Nanobody mutations against a HigA2-like protein from Vibrio

An arginine sits beside a row of nonpolar side chains on one helix of the target, offering a binder both a positive charge and a long hydrocarbon stem. The target is a HigA2-like helix-turn-helix domain-containing protein from Vibrio, and the binder is a nanobody of 117 residues. All structures here are computer models, and every effect on binding is predicted from them rather than measured.

Target sequence: MTKKTETPDGGSLSFRLILASRVKKEILERNWGQVEAAKNLETSQSRISYVMNLKVEELAEKSLLKMLILLGHEIDSELVEEHGEEFIRVEIHKPTK

Starting nanobody: EVQLVESGGGLVQTGGSLRLSCTASGSISIFDVLGWYRQVPGTQYELVAGIISDGTTVYEDSVKGRFTISRDNAKNTLYLQMNSLKPEDTGMYYCAGLLFPPLSSSWGQGTQVTVSS

Computed backbone of the complex, before any changes:
């Protein structure tokens, strides 16, 4: 069974770039400095620096997903069929309040 | 719903240069990530270069120092300047715009780049 994400299959770098860019955007929208971001996202200042500079090679997908969950995102997955192959589609969204 | 069209591909000798363009039917500033991807048939797509909304860029290691991604928001166009081309750079190049959340993508149809030795 071949597993694919909803994003283009451009490798782990592509997925991590997407996730990190969103975490960075969320940090900037909240006007957090790196110390505050590290505290609120339960991570180190160095990892926040990696996010802010998009050093995605240094960031694990799991770590980025945790940060998004802490920022109020939800992660859904489902099995879908396209072109005769089964895929795992991953949706990441932010519920409205 | 934003449509992307690539151009600028072609045949070039090793050491040569090409400039790829990707023109959008709407504002490219809506995308969280704009990127160039490449594929040799029968292989995975590979992110070559990306640019996010604040202008920060990311490059795959094999192209750093040789390729430059840029954009012109007024023209709704994304560019890839490719210098010092190698046969290993041969492939189909795609422009993609990614939105988040929810995660979704828009892709062009691709432009072929062929680097001869």
């Amino acid at each position: 069974m071949t597993k694919k994400t909803e994003t283009p299959d451009g490798g782990s770098l592509s997925f991590r770039l997407i996730l990190a860019s969103r975490v960075k955007k969320e940090i900037l929208e909240r006007n957090w400095g790196q110390v505050e971001a590290a505290k609120n996202l339960e991570t180190s200042q160095s990892r926040i620096s990696y996010v802010m500079n998009l050093k995605v090679e240094e960031l694990a997908e799991k770590s980025l997903l945790k940060m998004l969950i802490l920022l109020g995102h939800e992660i859904d997955s489902e099995l879908v069929e396209e072109h005769g192959e089964e895929f795992i589609r991953v949706e990441i969204h932010k519920p409205t309040k | 719903e934003v449509q992307l069209v690539e151009s600028g591909g072609g045949l070039v000798q090793t050491g040569g240069s090409l400039r790829l363009s990707c023109t959008a039917s709407g504002s490219i500033s809506i995308f969280d990530v704009l990127g160039w991807y490449r594929q040799v048939p029968g292989t995975q797509y590979e992110l070559v270069a990306g640019i996010i909304s604040d202008g920060t860029t990311v490059y795959e290691d094999s192209v750093k120092g040789r390729f430059t991604i840029s954009r012109d928001n007024a023209k709704n166009t994304l560019y890839l300047q490719m210098n010092s081309l190698k046969p290993e750079d041969t492939g189909m190049y795609y422009c993609a715009g990614l939105l988040f959340p929810p995660l979704s993508s828009s892709w062009g149809q691709g432009t072929q780049v062929t680097v001869s030795s």

The arginine is target Arg22, and numbering is sequential along each chain. At the start, the binder's CDR3 covers Arg22 and its neighbour Ile18. CDR1 meets target Leu17, Ile18 and Lys25, CDR2 lies near target Lys24 and Leu54, and framework residues contact the target's N-terminal region. Each trial mutates the binder and is compared with the baseline, the best design so far.

1. F100T ranks worse than the starting design, which remains the baseline. In CDR3, Phe100 lies against target Ile18, Leu19, Arg22, Leu68 and Ile92, and its backbone hydrogen-bonds to Arg22. With threonine, the binder cannot be placed reliably. A short, partly polar side chain probably covers this largely nonpolar patch poorly.

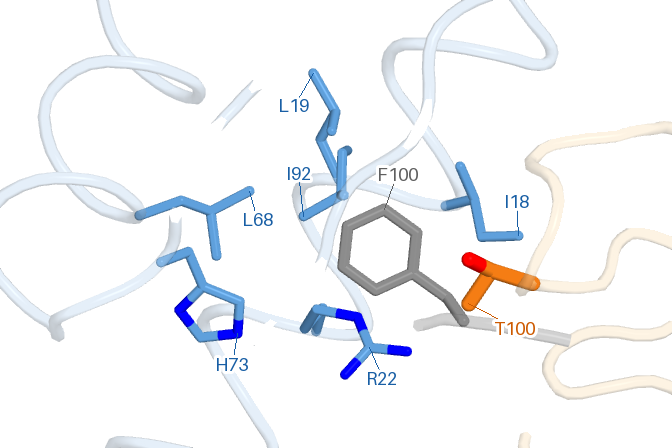
F100T near target Ile18, Arg22 and Ile92, with the old side chain in gray, the new one in orange and target residues in blue. Here and below, any dashes link polar atoms that lie close in one sampled model; the description keeps to bonds found in a majority of the models.

2. F100L+P101N has higher predicted affinity and becomes the baseline. Leu100 retains target Ile18, Arg22 and Ile92, giving up Leu19, Leu68 and the backbone hydrogen bond. Asn101 keeps the proline's contact with target His93 but leaves Arg22. The binder also shifts: its Asp32 trades a salt bridge with target Lys25 for one with Arg22 and gains a backbone hydrogen bond to Ser21, while its Leu103 reaches target Phe15. Framework bonding to target Asp9 and contact with Leu13 are lost. The new seating may explain the gain, which cannot be assigned to either mutation alone.

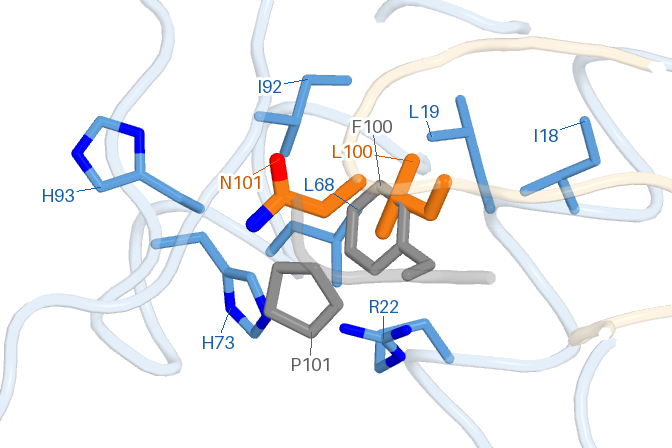
F100L+P101N with target Ile18, Arg22, Ile92 and His93.

3. D32S+L98S ranks far worse, and the baseline stands. Asp32 in CDR1 bonds to target Ser21 and Arg22, and Leu98 in CDR3 rests against target Ile18. The double mutant yields no dependable model of the complex. Serine supplies neither a negative charge nor much nonpolar surface, so either loss could be responsible.

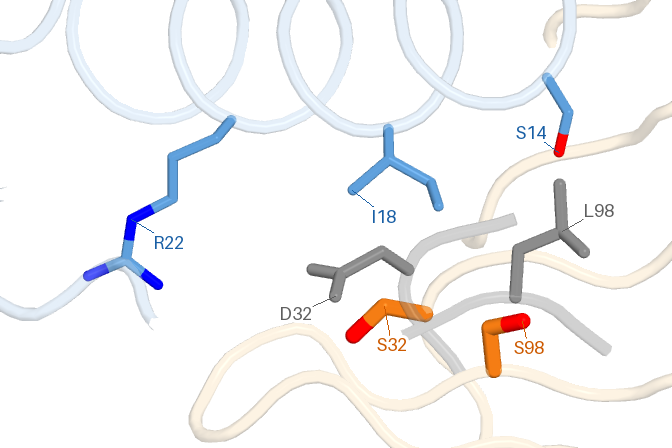
D32S+L98S with target Ser14, Ile18 and Arg22.

4. With D32W+N101F, predicted affinity is far lower and the pair is dropped. Aromatic rings replace the aspartate paired with target Arg22 and the asparagine beside target His93, and the binding orientation becomes uncertain. Tryptophan cannot form the salt bridge, and either ring might crowd the interface.

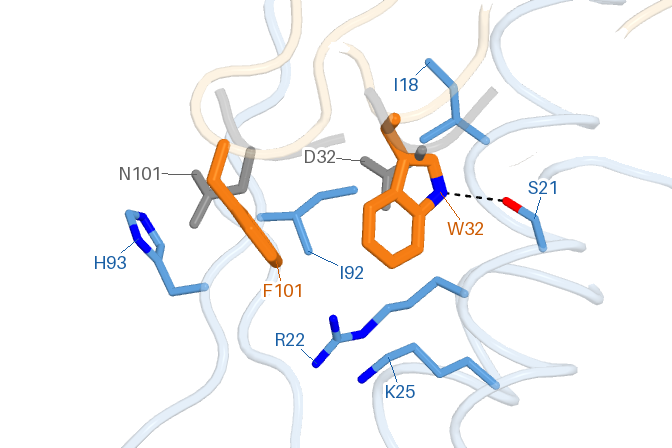
D32W+N101F with target Ser21, Arg22, Ile92 and His93.

5. V33P+L100F also ranks far worse than the baseline. Val33 in CDR1 contacts target Leu17 and Ile18, and Leu100 covers Ile18, Arg22 and Ile92, but the mutant has no reliable placement. Phenylalanine was accommodated in the starting design, so suspicion falls on proline, which restricts the backbone and removes its amide hydrogen. Phenylalanine may, however, also fit the shifted binder less well.

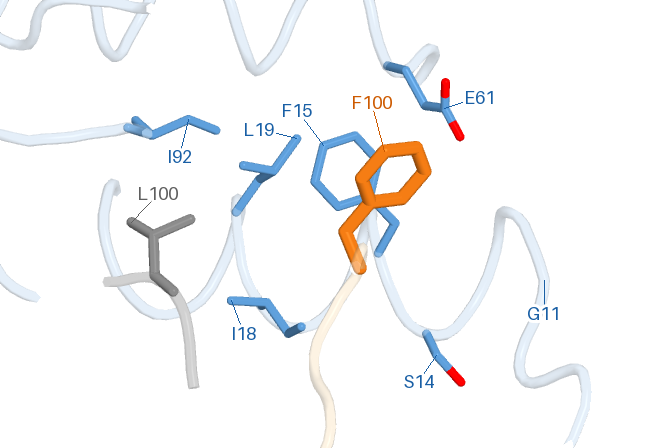
L100F, with the variant laid onto the earlier design's pose, near target Phe15, Ile18, Leu19 and Ile92.

6. V33W+L100Y gives far lower predicted affinity and is set aside. Both mutations enlarge side chains that meet target Ile18, and the modelled complex is too uncertain for new contacts to be read. Crowding around the helix is a plausible cause, although neither ring is tested separately.

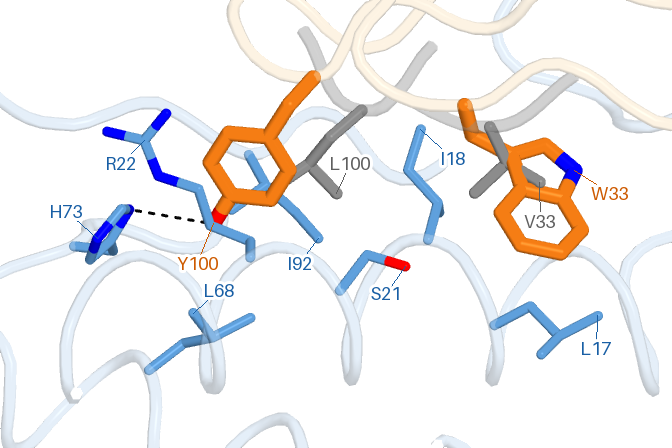
V33W+L100Y with target Leu17, Ile18, Arg22 and Ile92.

7. V58Y ranks far better and is carried forward. In the baseline, Val58 of CDR2 touches only target Leu54. Tyrosine instead reaches target Leu17, Val56 and Glu57, and hydrogen-bonds to Glu57. Elsewhere, binder Tyr45, Leu47 and Thr56 pick up target Asp9, Leu13 and Asn53, respectively. The gain belongs to this single mutation, probably because the ring covers nonpolar surface beyond the reach of valine while the hydroxyl suits the neighbouring acid.

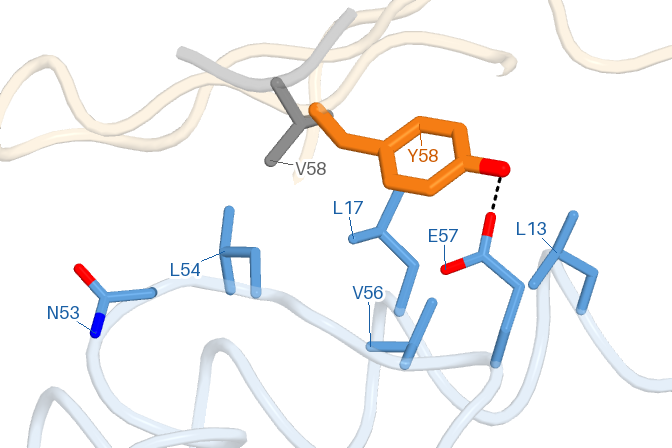
V58Y with target Leu17, Leu54, Val56 and Glu57.

8. For D32S+I52H, predicted affinity is far lower, so the V58Y design stays. Ile52 in CDR2 sits against target Ser21 and Leu54, next to the bonds that binder Asp32 makes with Ser21 and Arg22. No trustworthy arrangement emerges for the mutant. Removing the charge could account for this, as could putting a polar ring against a leucine.

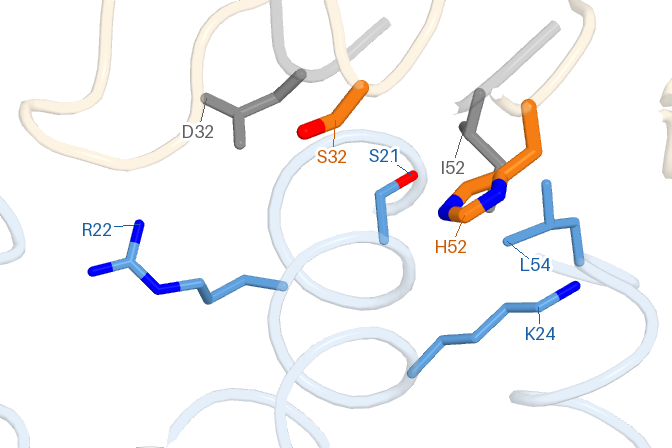
D32S+I52H with target Ser21, Arg22, Lys24 and Leu54.

9. L98G+N101V ranks worse and is not kept. Gly98 only grazes target Ile18, which leucine covered, while Val101 keeps target His93 and adds Ile92. Binder Tyr45 loses target Asp9. The missing leucine, perhaps together with a more flexible CDR3, seems to outweigh the added contact, though the two mutations are not separated.

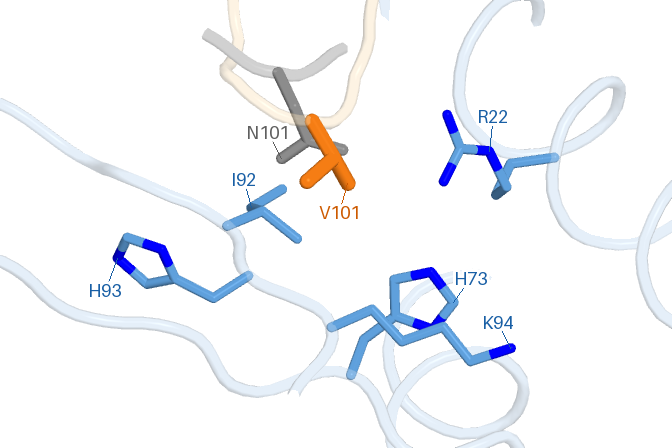
N101V with target Arg22, Ile92, His93 and Lys94.

10. S105M has lower predicted affinity, leaving the baseline unchanged. Ser105 in CDR3 hydrogen-bonds to the backbone of target Glu6 and Thr7 and touches Pro8. Methionine meets target Gly11 instead, and the binder moves. Its Tyr37 gains target Gly10, its Val33 trades target Leu17 for Ser14, and its Asp32 loses both Ser21 and Arg22. The longer side chain appears to disturb the seating of the whole nanobody.

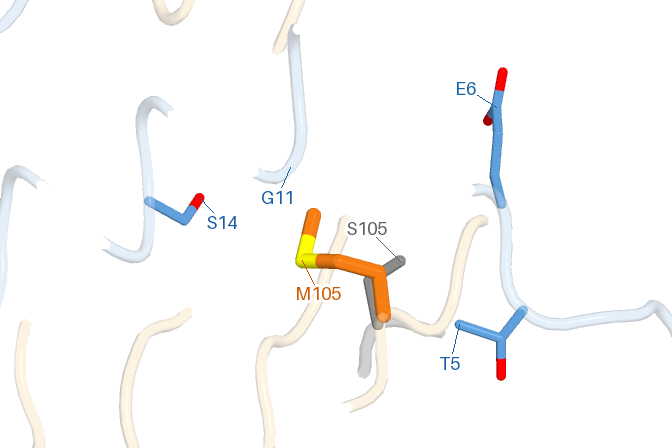
S105M, with the old binder laid onto the new pose, near target Thr5, Glu6, Gly11 and Ser14.

11. T56I+S104T ranks far worse and is discarded. Thr56 in CDR2 hydrogen-bonds to target Lys24 and lies against Asn53 and Leu54, whereas Ser104 in CDR3 only brushes target Thr5. The mutant's position on the target is unresolved. Isoleucine lacks a hydroxyl to offer the lysine, which makes T56I the likelier cause without proving it.

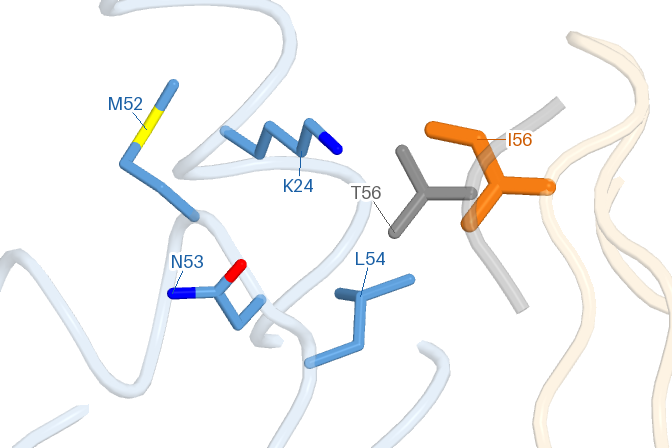
T56I with target Lys24, Met52, Asn53 and Leu54.

12. Predicted affinity is far lower for L98V+S105R, and the baseline holds. Val98 still contacts target Ile18, but Arg105 rests against target Thr7 without the serine's hydrogen bonds. Binder Asp32 leaves target Ser21 and Arg22 for Lys25, and binder Val33 loses Ile18, despite new framework contacts with target Gly10 and Ser14. The resemblance to S105M suggests that a long side chain at 105 is disruptive, although the shorter Val98 may contribute.

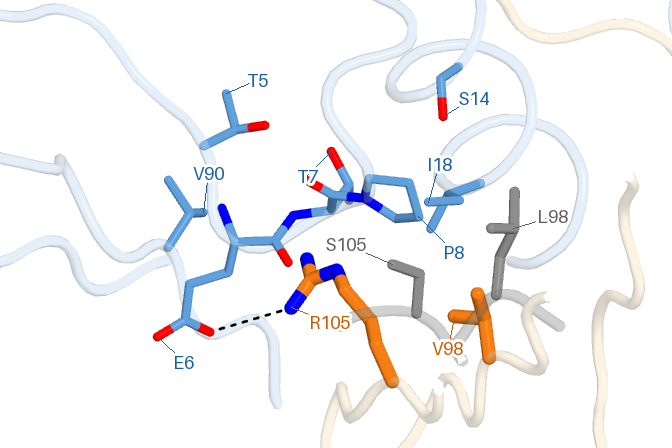
L98V+S105R with target Glu6, Thr7, Pro8 and Ile18.

13. T57S+Y58Q ranks worse and is not adopted. Binder position 57, in CDR2, makes only marginal contact as either residue. Gln58 preserves a hydrogen bond to target Glu57 but loses the tyrosine's packing, including that with target Leu17 and Val56. Binder Tyr45 and Ile52 also lose target Asp9 and Ser21, respectively. The hydrogen bond alone therefore seems unable to replace the ring.

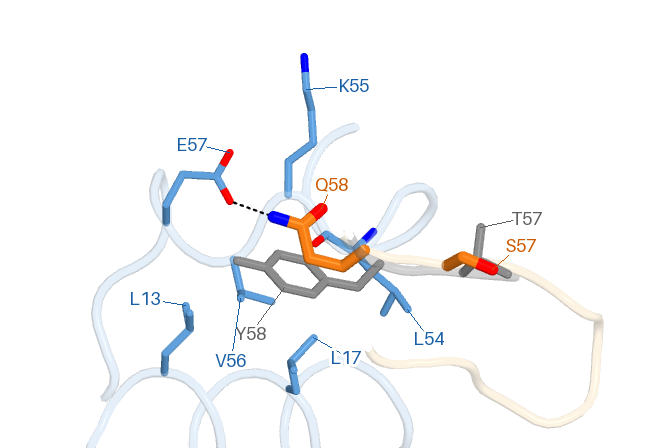
T57S+Y58Q with target Leu17, Leu54, Val56 and Glu57.

14. D32Y+L100V gives far lower predicted affinity and goes no further. Both original side chains engage target Arg22, aspartate by charge and leucine by packing, and the model offers no credible complex once they are replaced. Tyrosine is uncharged and valine has less reach, so both kinds of contact may suffer.

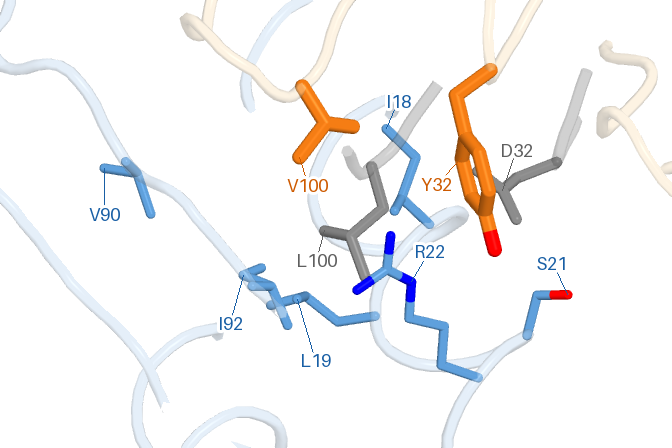
D32Y+L100V with target Ile18, Ser21, Arg22 and Ile92.

15. D54Y+S105N ranks far worse, so the baseline is again retained. In CDR2, Tyr54 exchanges the aspartate's salt bridge with target Lys24 for packing against Lys25 and Leu28. Asn105 loses the serine's contacts with target Glu6, Thr7 and Pro8 and forms no stable replacement. Binder Ile52 gains target Lys24, while Tyr45 loses target Asp9. The new packing apparently fails to repay the lost polar bonds, but each mutation's share is unknown.

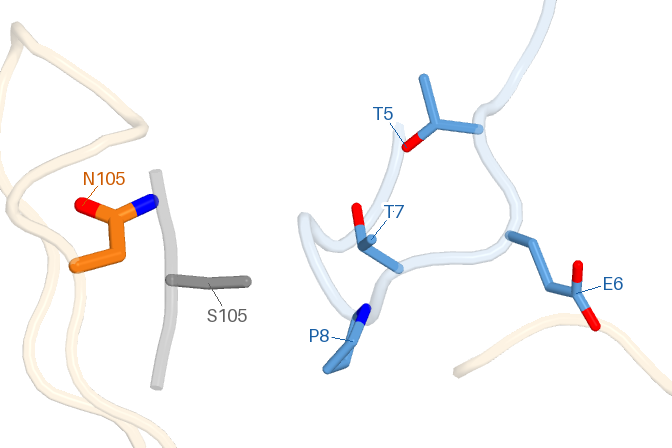
S105N with target Thr5, Glu6, Thr7 and Pro8.

16. With N101E+S105A, predicted affinity is higher, and this design becomes the baseline. Glu101 contacts target His93 as asparagine did. Ala105 gives up the serine's hydrogen bonds and only skims target Lys4, while binder Leu47 gains target Leu17. These contacts do not readily explain the improvement. Glutamate may suit the nearby target Arg22 and Lys94, though it forms no salt bridge in the model. The serine's bonds are evidently dispensable in this pair, suggesting that small size matters more at 105.

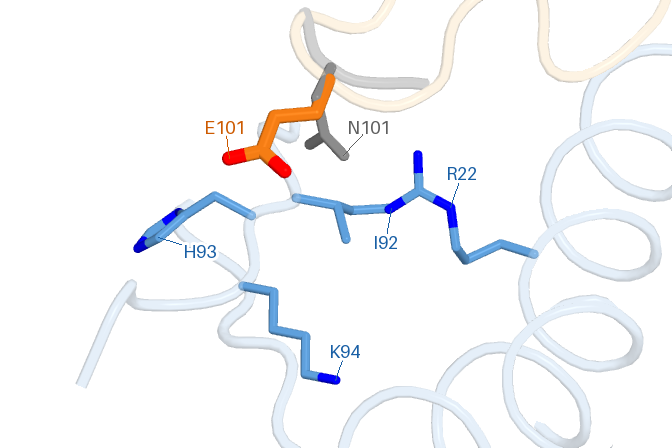
N101E with target Arg22, Ile92, His93 and Lys94.

17. T56D+L100T ranks far worse than the new baseline and is dropped. Thr56 meets target Lys24, Asn53 and Leu54, and Leu100 covers target Ile18, Arg22 and Ile92, but the mutant cannot be positioned with confidence. Aspartate could in principle pair with the lysine, yet may sit poorly against Leu54. Threonine at 100 was already unfavorable alone in trial 1 and could account for much of the loss.

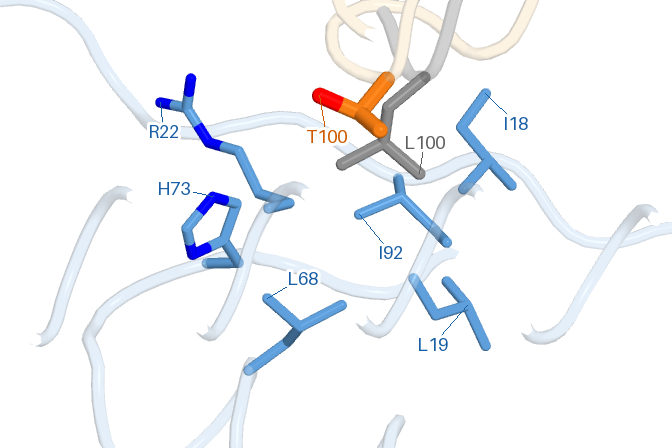
L100T with target Ile18, Leu19, Arg22 and Ile92.

18. Y58V+L100V has far lower predicted affinity, and the baseline stays. Tyr58 by now spans target Leu13, Leu17, Val56 and Glu57, whereas valine touches only Leu17 and Leu54 and cannot hydrogen-bond to Glu57. Binder Ile52 and Thr56 lose target Ser21 and Asn53, respectively. Val100 keeps the same partners as leucine, so reversing the mutation from trial 7 is the likelier cause.

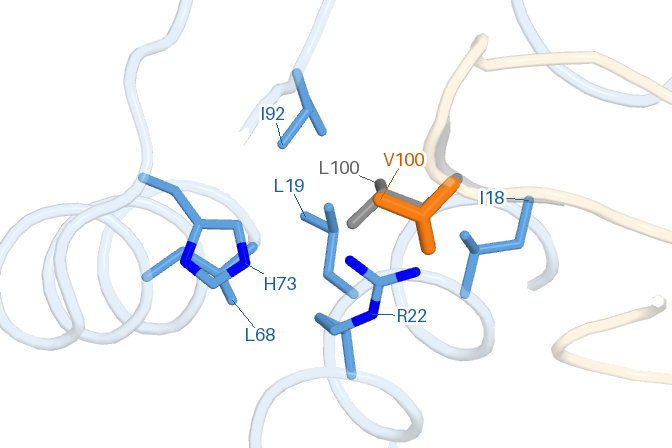
L100V with target Ile18, Leu19, Arg22 and Ile92.

The best design is that of trial 16, which carries V58Y+F100L+P101E+S105A relative to the start. It ranks far better than the starting nanobody, and its interface is predicted with confidence.

Final nanobody: EVQLVESGGGLVQTGGSLRLSCTASGSISIFDVLGWYRQVPGTQYELVAGIISDGTTYYEDSVKGRFTISRDNAKNTLYLQMNSLKPEDTGMYYCAGLLLEPLSASWGQGTQVTVSS

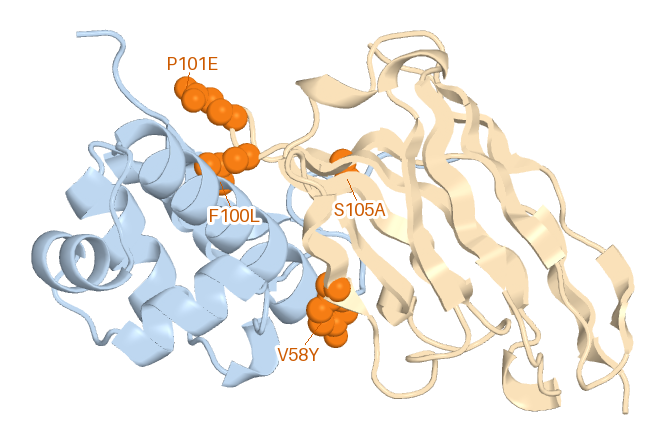
The whole final complex, with the target in pale blue, the binder in pale orange and the side chains that differ from the start as orange spheres.

The predictions favor a binder that covers the target's nonpolar helix face and pairs with the charges around it. The clearest preference is for tyrosine at binder position 58, with its ring against target Leu13, Leu17 and Val56 and a hydrogen bond to Glu57. Leucine at 100 suits the patch formed by target Ile18, Arg22 and Ile92. Aliphatic side chains at binder positions 33, 47, 52, 98 and 103 complete the cover, and the framework's Tyr37, Tyr45 and Trp107 hold the target's N-terminal region.

Among polar contacts, the models favor binder Asp32 facing target Arg22, and binder Asp54 and Thr56 facing target Lys24, although these positions were changed only in pairs. Glutamate at 101 and alanine at 105 are favored as a combination. The predictions count against threonine at 100 and a long side chain at 105. With less certainty, they also discourage removing either aspartate, shortening Leu98, losing the ring at 58, or placing proline or tryptophan at 33.